Student: How does this nanobody sit on its target, a bacterial 8-oxo-dGTP diphosphatase?

Target: MIYKKIPKDFSPKFQVVSCYLEYQGTLLFLHRPEHKSQGGKWGMPAGKVEAGETTEEALVREIKEEAGVEINKNKLHYLDKIAVRHSEYDFIYHMYKIELNEIPKIKINPAEHQDYKWATPQDALSLDLVTDLDECIKMYH

Starting nanobody: EVQLVESGGGLVQAGESLRLSCAASGSSGRIYEMGWYRQPPGKQREGVAAIEFMGITVYAESVKGRFAISKANAKNTVYLQMNSLRPEDTAVYYCKVRTSSGVYWGQGTQVTVSS

This is the structural model for those sequences.
Amino acid sequence: MIYKKIPKDFSPKFQVVSCYLEYQGTLLFLHRPEHKSQGGKWGMPAGKVEAGETTEEALVREIKEEAGVEINKNKLHYLDKIAVRHSEYDFIYHMYKIELNEIPKIKINPAEHQDYKWATPQDALSLDLVTDLDECIKMYH
Amino acid sequence: EVQLVESGGGLVQAGESLRLSCAASGSSGRIYEMGWYRQPPGKQREGVAAIEFMGITVYAESVKGRFAISKANAKNTVYLQMNSLRPEDTAVYYCKVRTSSGVYWGQGTQVTVSS
């Protein structure tokens, strides 16, 4: 079950963060390696929040690990959160964006992704996107 | 609506591998969740692995590191790769999908792991 409003009895086992990195109307997409879940699909920088981290701290870490980009967490804009309920796997998915003043130098970690692309929201809808990303793009961009 | 066809079950020895597949057909609607549940003999059905919102994969602790869920969008097919099988993994395995029209279950495929 997917919820935009957190159910009162919701007890998440973990949290996930994701971020739209925006530069001059384009968004950064990362190409998942073929051998992983949803392999070969395009997604956003994202990852699980680790113990002792805030959601923003997790994003700084994940974006550096996945794309080699240092971001200023104070410029993050919170978009929304989705509660996902599945038996013993309840979690919250947090969505952020950040507008960049300069195009960053992308350094892909090949253990995590195989390529990257900057695309407008409209052009991105033609990519083979991870599940639900097309609907999220339409909703927030 | 949506029809689910499971395959790949069988009898294997402990330590061996199996790959289950579940093909979804009969709908052009969006699939929001695809996953695997299992029912061990004499026990209630329990979650094994799923692909959730934004493609986040979740696994039961008992299978983490041994099982891998994946999806082939072009075929509307979800797979469960089961490595290092143990007798405790013996169960009927069910495919589940959630769509805009509801939740659908497959008929189940038996996996039996002998010691």

Tutor: Mostly through CDR2. Numbering sequentially along each chain, its F53, M54, I56 and V58 cover a largely hydrophobic patch that includes the target's V84, F91 and Y93. The binder's E33 and Y37 hydrogen-bond to target H86, while R30 in CDR1 forms salt bridges with target D134 and E135. All structures and binding outcomes here come from computation, not experiment.

Student: What happens with Y59F and T99I in the binder?

Tutor: This variant is a better predicted binder and becomes the parent. Position 59 in CDR2 goes from brushing target Y89 to brushing S37, and 99 in CDR3 makes no lasting contact either way. Elsewhere, binder E52 gains a hydrogen bond to target Y89, while R30 loses its bridge to target D134. The replacements' own contacts don't explain the gain.

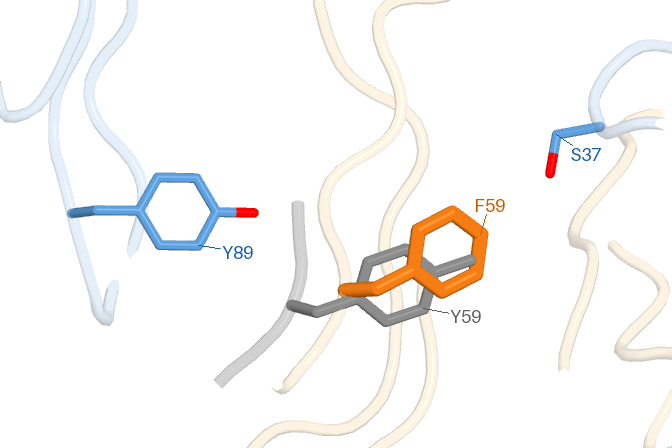
Y59F near target S37 and Y89, with the old side chain gray, the new one orange and target residues blue. Only one of the repeated predictions is pictured each time, with dashes for its possible hydrogen bonds; a bond that most other predictions lack is treated as absent in the text.

Student: And A50P, V58I and F59Y?

Tutor: They are predicted to impair binding severely, leaving no reliable placement. In the parent, A50 grazes target H86 and Y89, V58 rests on Y89, and F59 brushes S37. The starting design accommodates Y59, so I suspect the other replacements, perhaps proline distorting the strand leading into CDR2.

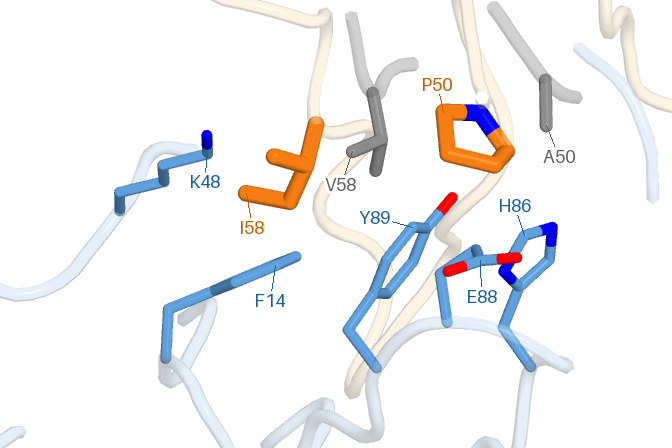
V58I and A50P laid onto the parent's pose, near target F14, H86 and Y89.

Student: What about F59Y with R98E?

Tutor: It underperforms badly in silico, and its position on the target is uncertain. Besides restoring tyrosine at the edge, it removes a CDR3 arginine that touches target M1 and hydrogen-bonds to S87. Reversing that charge may be unfavorable against this partly acidic surface.

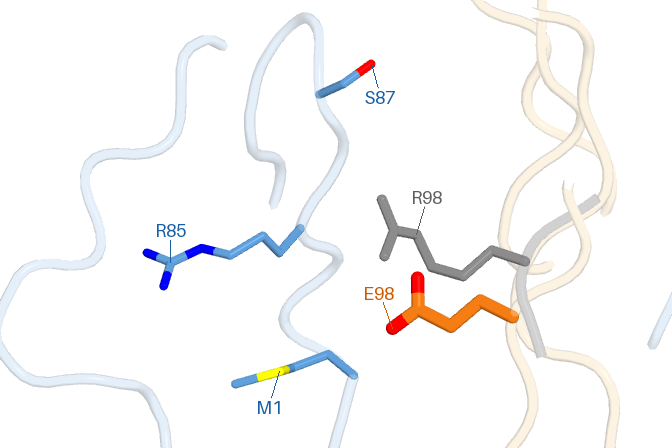
R98E beside target M1, R85 and S87.

Student: Suppose R98E comes with E52P?

Tutor: That is a much poorer predicted binder, with no dependable docking. The parent's E52 hydrogen-bonds to target H86 and Y89 and lies against F91. Proline cannot make those side-chain bonds and may bend CDR2, though R98E could be responsible instead.

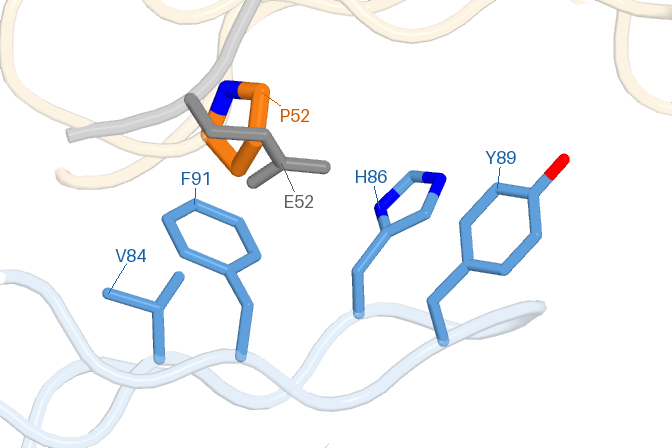
E52P among target V84, H86, Y89 and F91.

Student: How do E52L, F53Y and R98P fare?

Tutor: They are predicted to improve binding greatly, making this the parent. L52 gives up the hydrogen bonds but still lies against target H86 and F91, where a nonpolar side chain may be easier to bury than a charge. Y53 keeps phenylalanine's contacts with target I2, I82, V84, Y93 and D132, losing C136. P98 has no stable contact, and binder R30 regains its bridge to target D134. The credit can't be divided, but the old contacts of E52 and R98 appear dispensable.

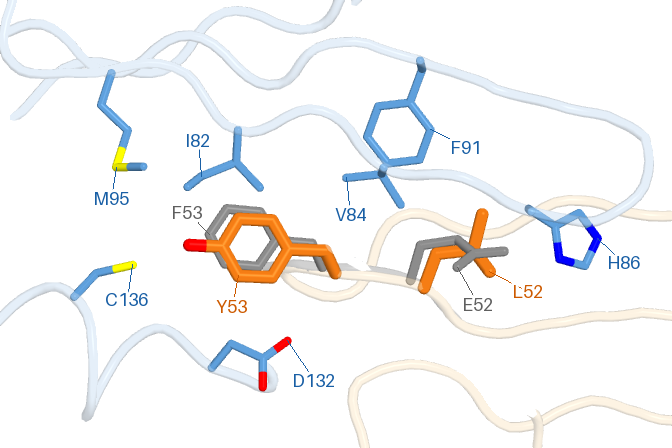
F53Y and E52L near target I82, V84, H86, F91 and D132.

Student: What do T57E and V58Y do?

Tutor: The pair outperforms the parent in silico and is carried forward. Where T57 only skims target S37, E57 settles against it and hydrogen-bonds to Y89 through a backbone contact. Y58 reaches target H86 as well as Y89, and binder L52 now meets Y89 too. The larger side chains plausibly cover these target loops better.

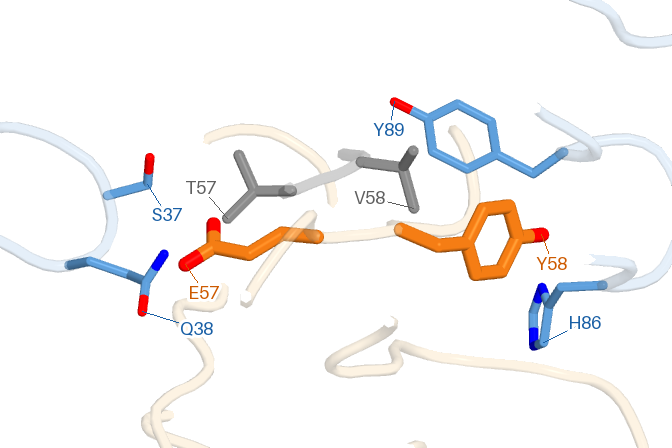
V58Y and T57E with target S37, Q38, H86 and Y89.

Student: And Y32G with L52H?

Tutor: Predicted binding is far poorer, with no convincing complex. The parent's Y32, in CDR1, lies against target I2, D132 and E135 and hydrogen-bonds to E135. Glycine removes that whole side chain, while histidine brings polarity to leucine's place among target H86, Y89 and F91. Either could hurt.

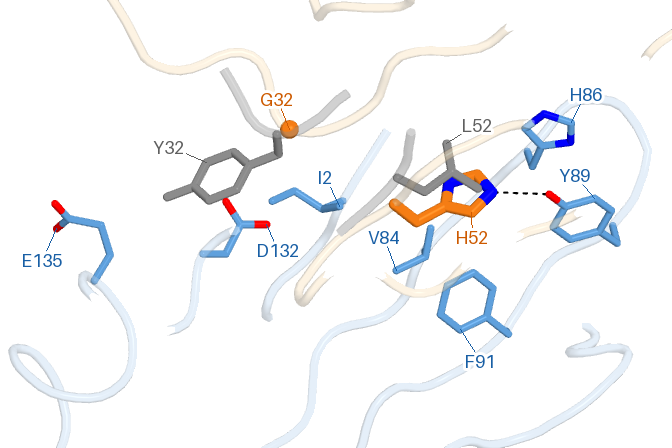
L52H and Y32G near target I2, H86, Y89, F91 and E135.

Student: Y32I and I56L?

Tutor: This variant underperforms heavily in silico, without a settled orientation. Isoleucine at 32 lacks the ring and hydroxyl that engage target E135. The parent's I56 nestles against target V16, F91 and Y93, and leucine, though equally large, branches differently and may fit less well.

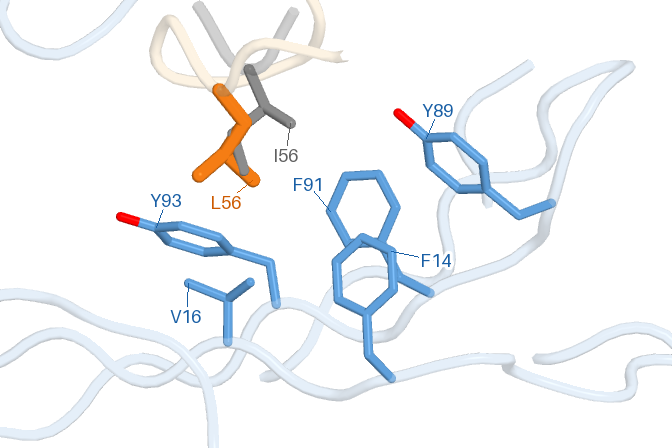
I56L facing target F14, V16, F91 and Y93.

Student: What of Y32P with P98N?

Tutor: It is predicted to impair binding sharply, and no trustworthy arrangement emerges. Proline strips away Y32's ring and constrains CDR1. Asparagine replaces P98, which touches target M1 in this parent, and may loosen CDR3.

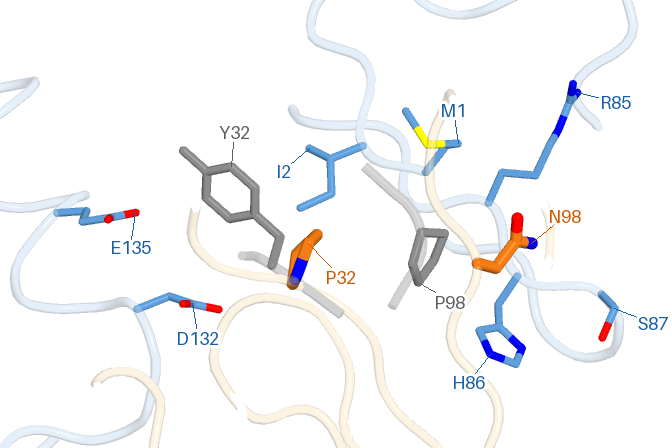
Y32P and P98N near target M1, I2, D132 and E135.

Student: How about G55P, I56L and I99F?

Tutor: They give a far poorer predicted binder that can't be placed reliably. G55 sits in the CDR2 turn, skimming target Q38, T131 and D132, and may need a backbone shape that proline forbids. I56L again alters a hydrophobic contact, whereas I99 only grazes target M1.

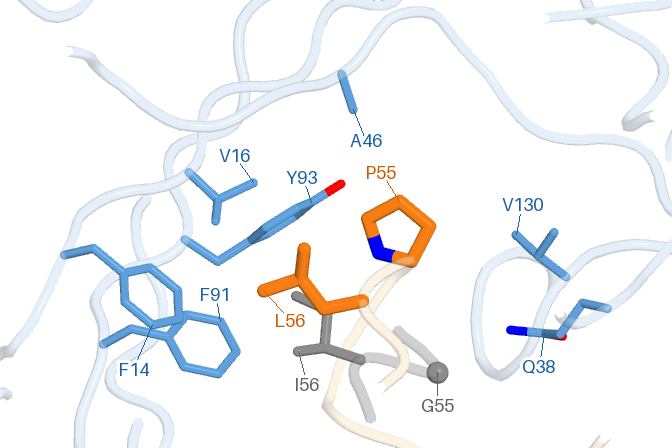
I56L and G55P near target V16, Q38, F91 and Y93.

Student: And Y32R, Y53R and I56F?

Tutor: These are predicted to impair binding drastically, leaving the docking unresolved. Arginine at 32 might suit the target's nearby acids, but at 53 it puts charge where a ring meets target I2, I82 and V84. Phenylalanine at 56 may also crowd target V16 and Y93.

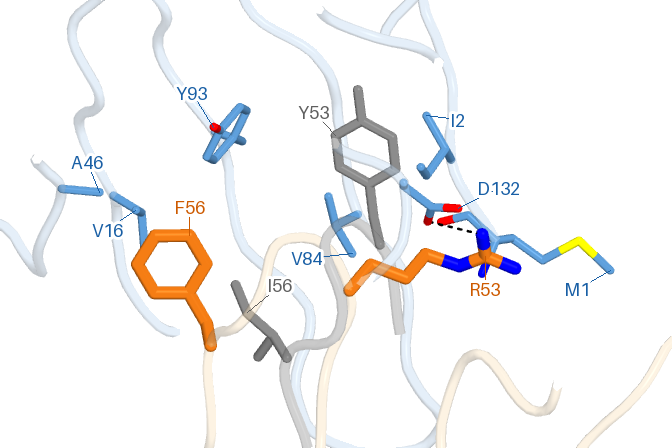
Y53R and I56F near target I2, V16, V84, Y93 and D132.

Student: What if Y53F, E57T and Y58V restore the starting residues?

Tutor: The variant is a poorer predicted binder. F53 regains target C136, but T57 loses the bond to target Y89, and T57 and V58 only skim the loops that their larger counterparts cover. That fits the earlier gain at 57 and 58, although Y53F may contribute.

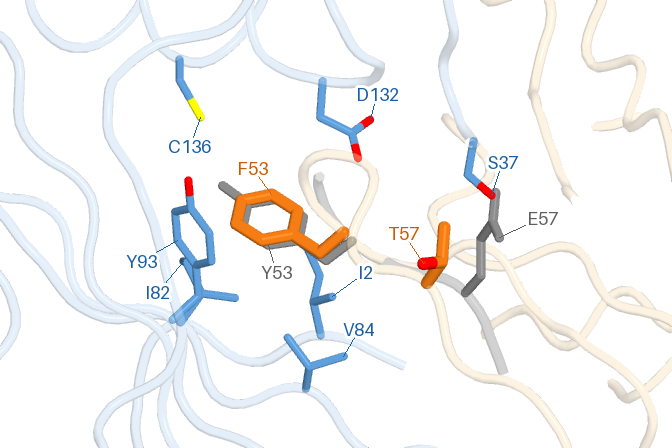
Y53F and E57T with target S37, V84, Y93 and C136.

Student: R30G, Y32H and Y58L?

Tutor: This one underperforms by a wide margin in silico. G30 loses the salt bridges to target D132, D134 and E135. H32 keeps touching target I2 and hydrogen-bonds to D132, but lets go of E135. L58 retains target H86 and Y89 and adds F14, although binder E57 loses its bond to Y89. A weaker hold on the acidic patch seems the likeliest cause.

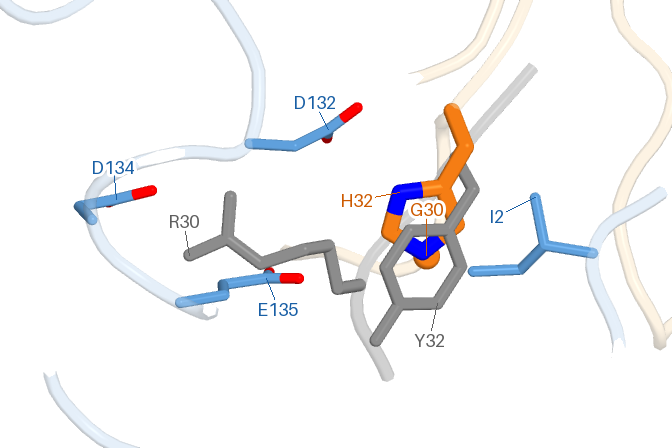
Y32H and R30G beside target I2, D132, D134 and E135.

Student: What about A50G, Y53D and Y58K?

Tutor: Predicted binding is much poorer, with no credible fit. Aspartate at 53 would put negative charge among hydrophobic residues and near target D132. Lysine replaces the ring resting on target H86 and Y89, and glycine removes a methyl that only brushes H86. I suspect Y53D most, but it isn't tested alone.

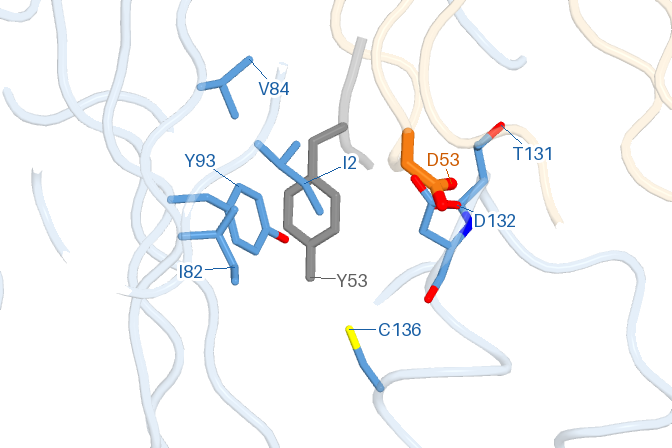
Y53D laid onto the parent's pose, near target I82, V84, Y93 and D132.

Student: And Y32F with Y53F?

Tutor: Removing both hydroxyls is predicted to impair binding. F32 still meets target I2 and D132 but loses E135, hydrogen bond included. F53 keeps its partners and adds target C136. That points toward the hydroxyl at 32, though both variants carrying Y53F underperform.

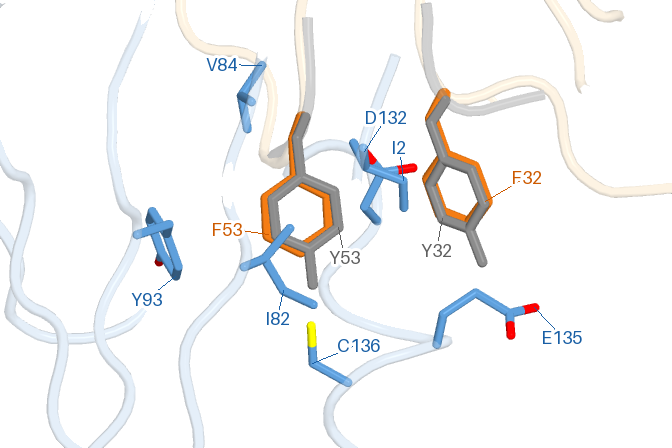
Y53F and Y32F near target I2, V84, Y93, D132 and E135.

Student: Which design comes out best overall?

Tutor: The one carrying E52L, F53Y, T57E, V58Y, Y59F, R98P and T99I. It is a far better predicted binder than the start, with a confidently modelled interface.

Its sequence: EVQLVESGGGLVQAGESLRLSCAASGSSGRIYEMGWYRQPPGKQREGVAAILYMGIEYFAESVKGRFAISKANAKNTVYLQMNSLRPEDTAVYYCKVPISSGVYWGQGTQVTVSS

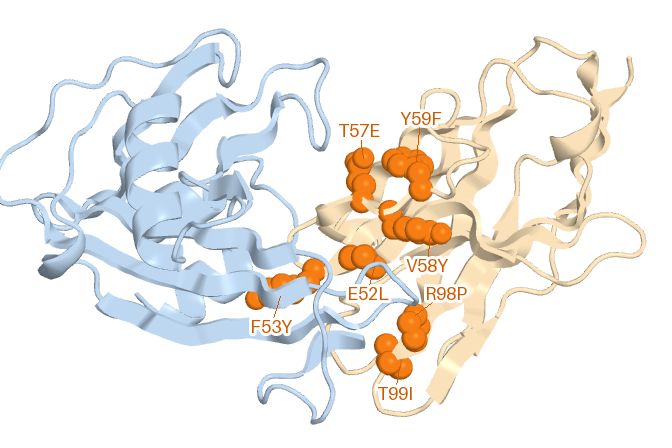
The whole final complex, target pale blue and binder pale orange, with side chains that differ from the start as orange spheres.

Student: So what does this target want?

Tutor: The predictions favor a hydrophobic CDR2 center: leucine at 52 against target H86, Y89 and F91, an aromatic ring at 53 against I82, V84 and Y93, methionine at 54 near L133, and isoleucine at 56 against V16 and F91. Alongside, they favor binder E57 and Y58 covering the target's S37, H86 and Y89, and binder R30 and Y32 engaging the acidic patch around E135. CDR3 contributes little direct contact.

They disfavor variants with charge at 53, glutamate at 98, proline at 50, 52 or 55, or replacements at 30, 32 or 56. Every variant combines replacements, so these preferences for single positions remain inferences.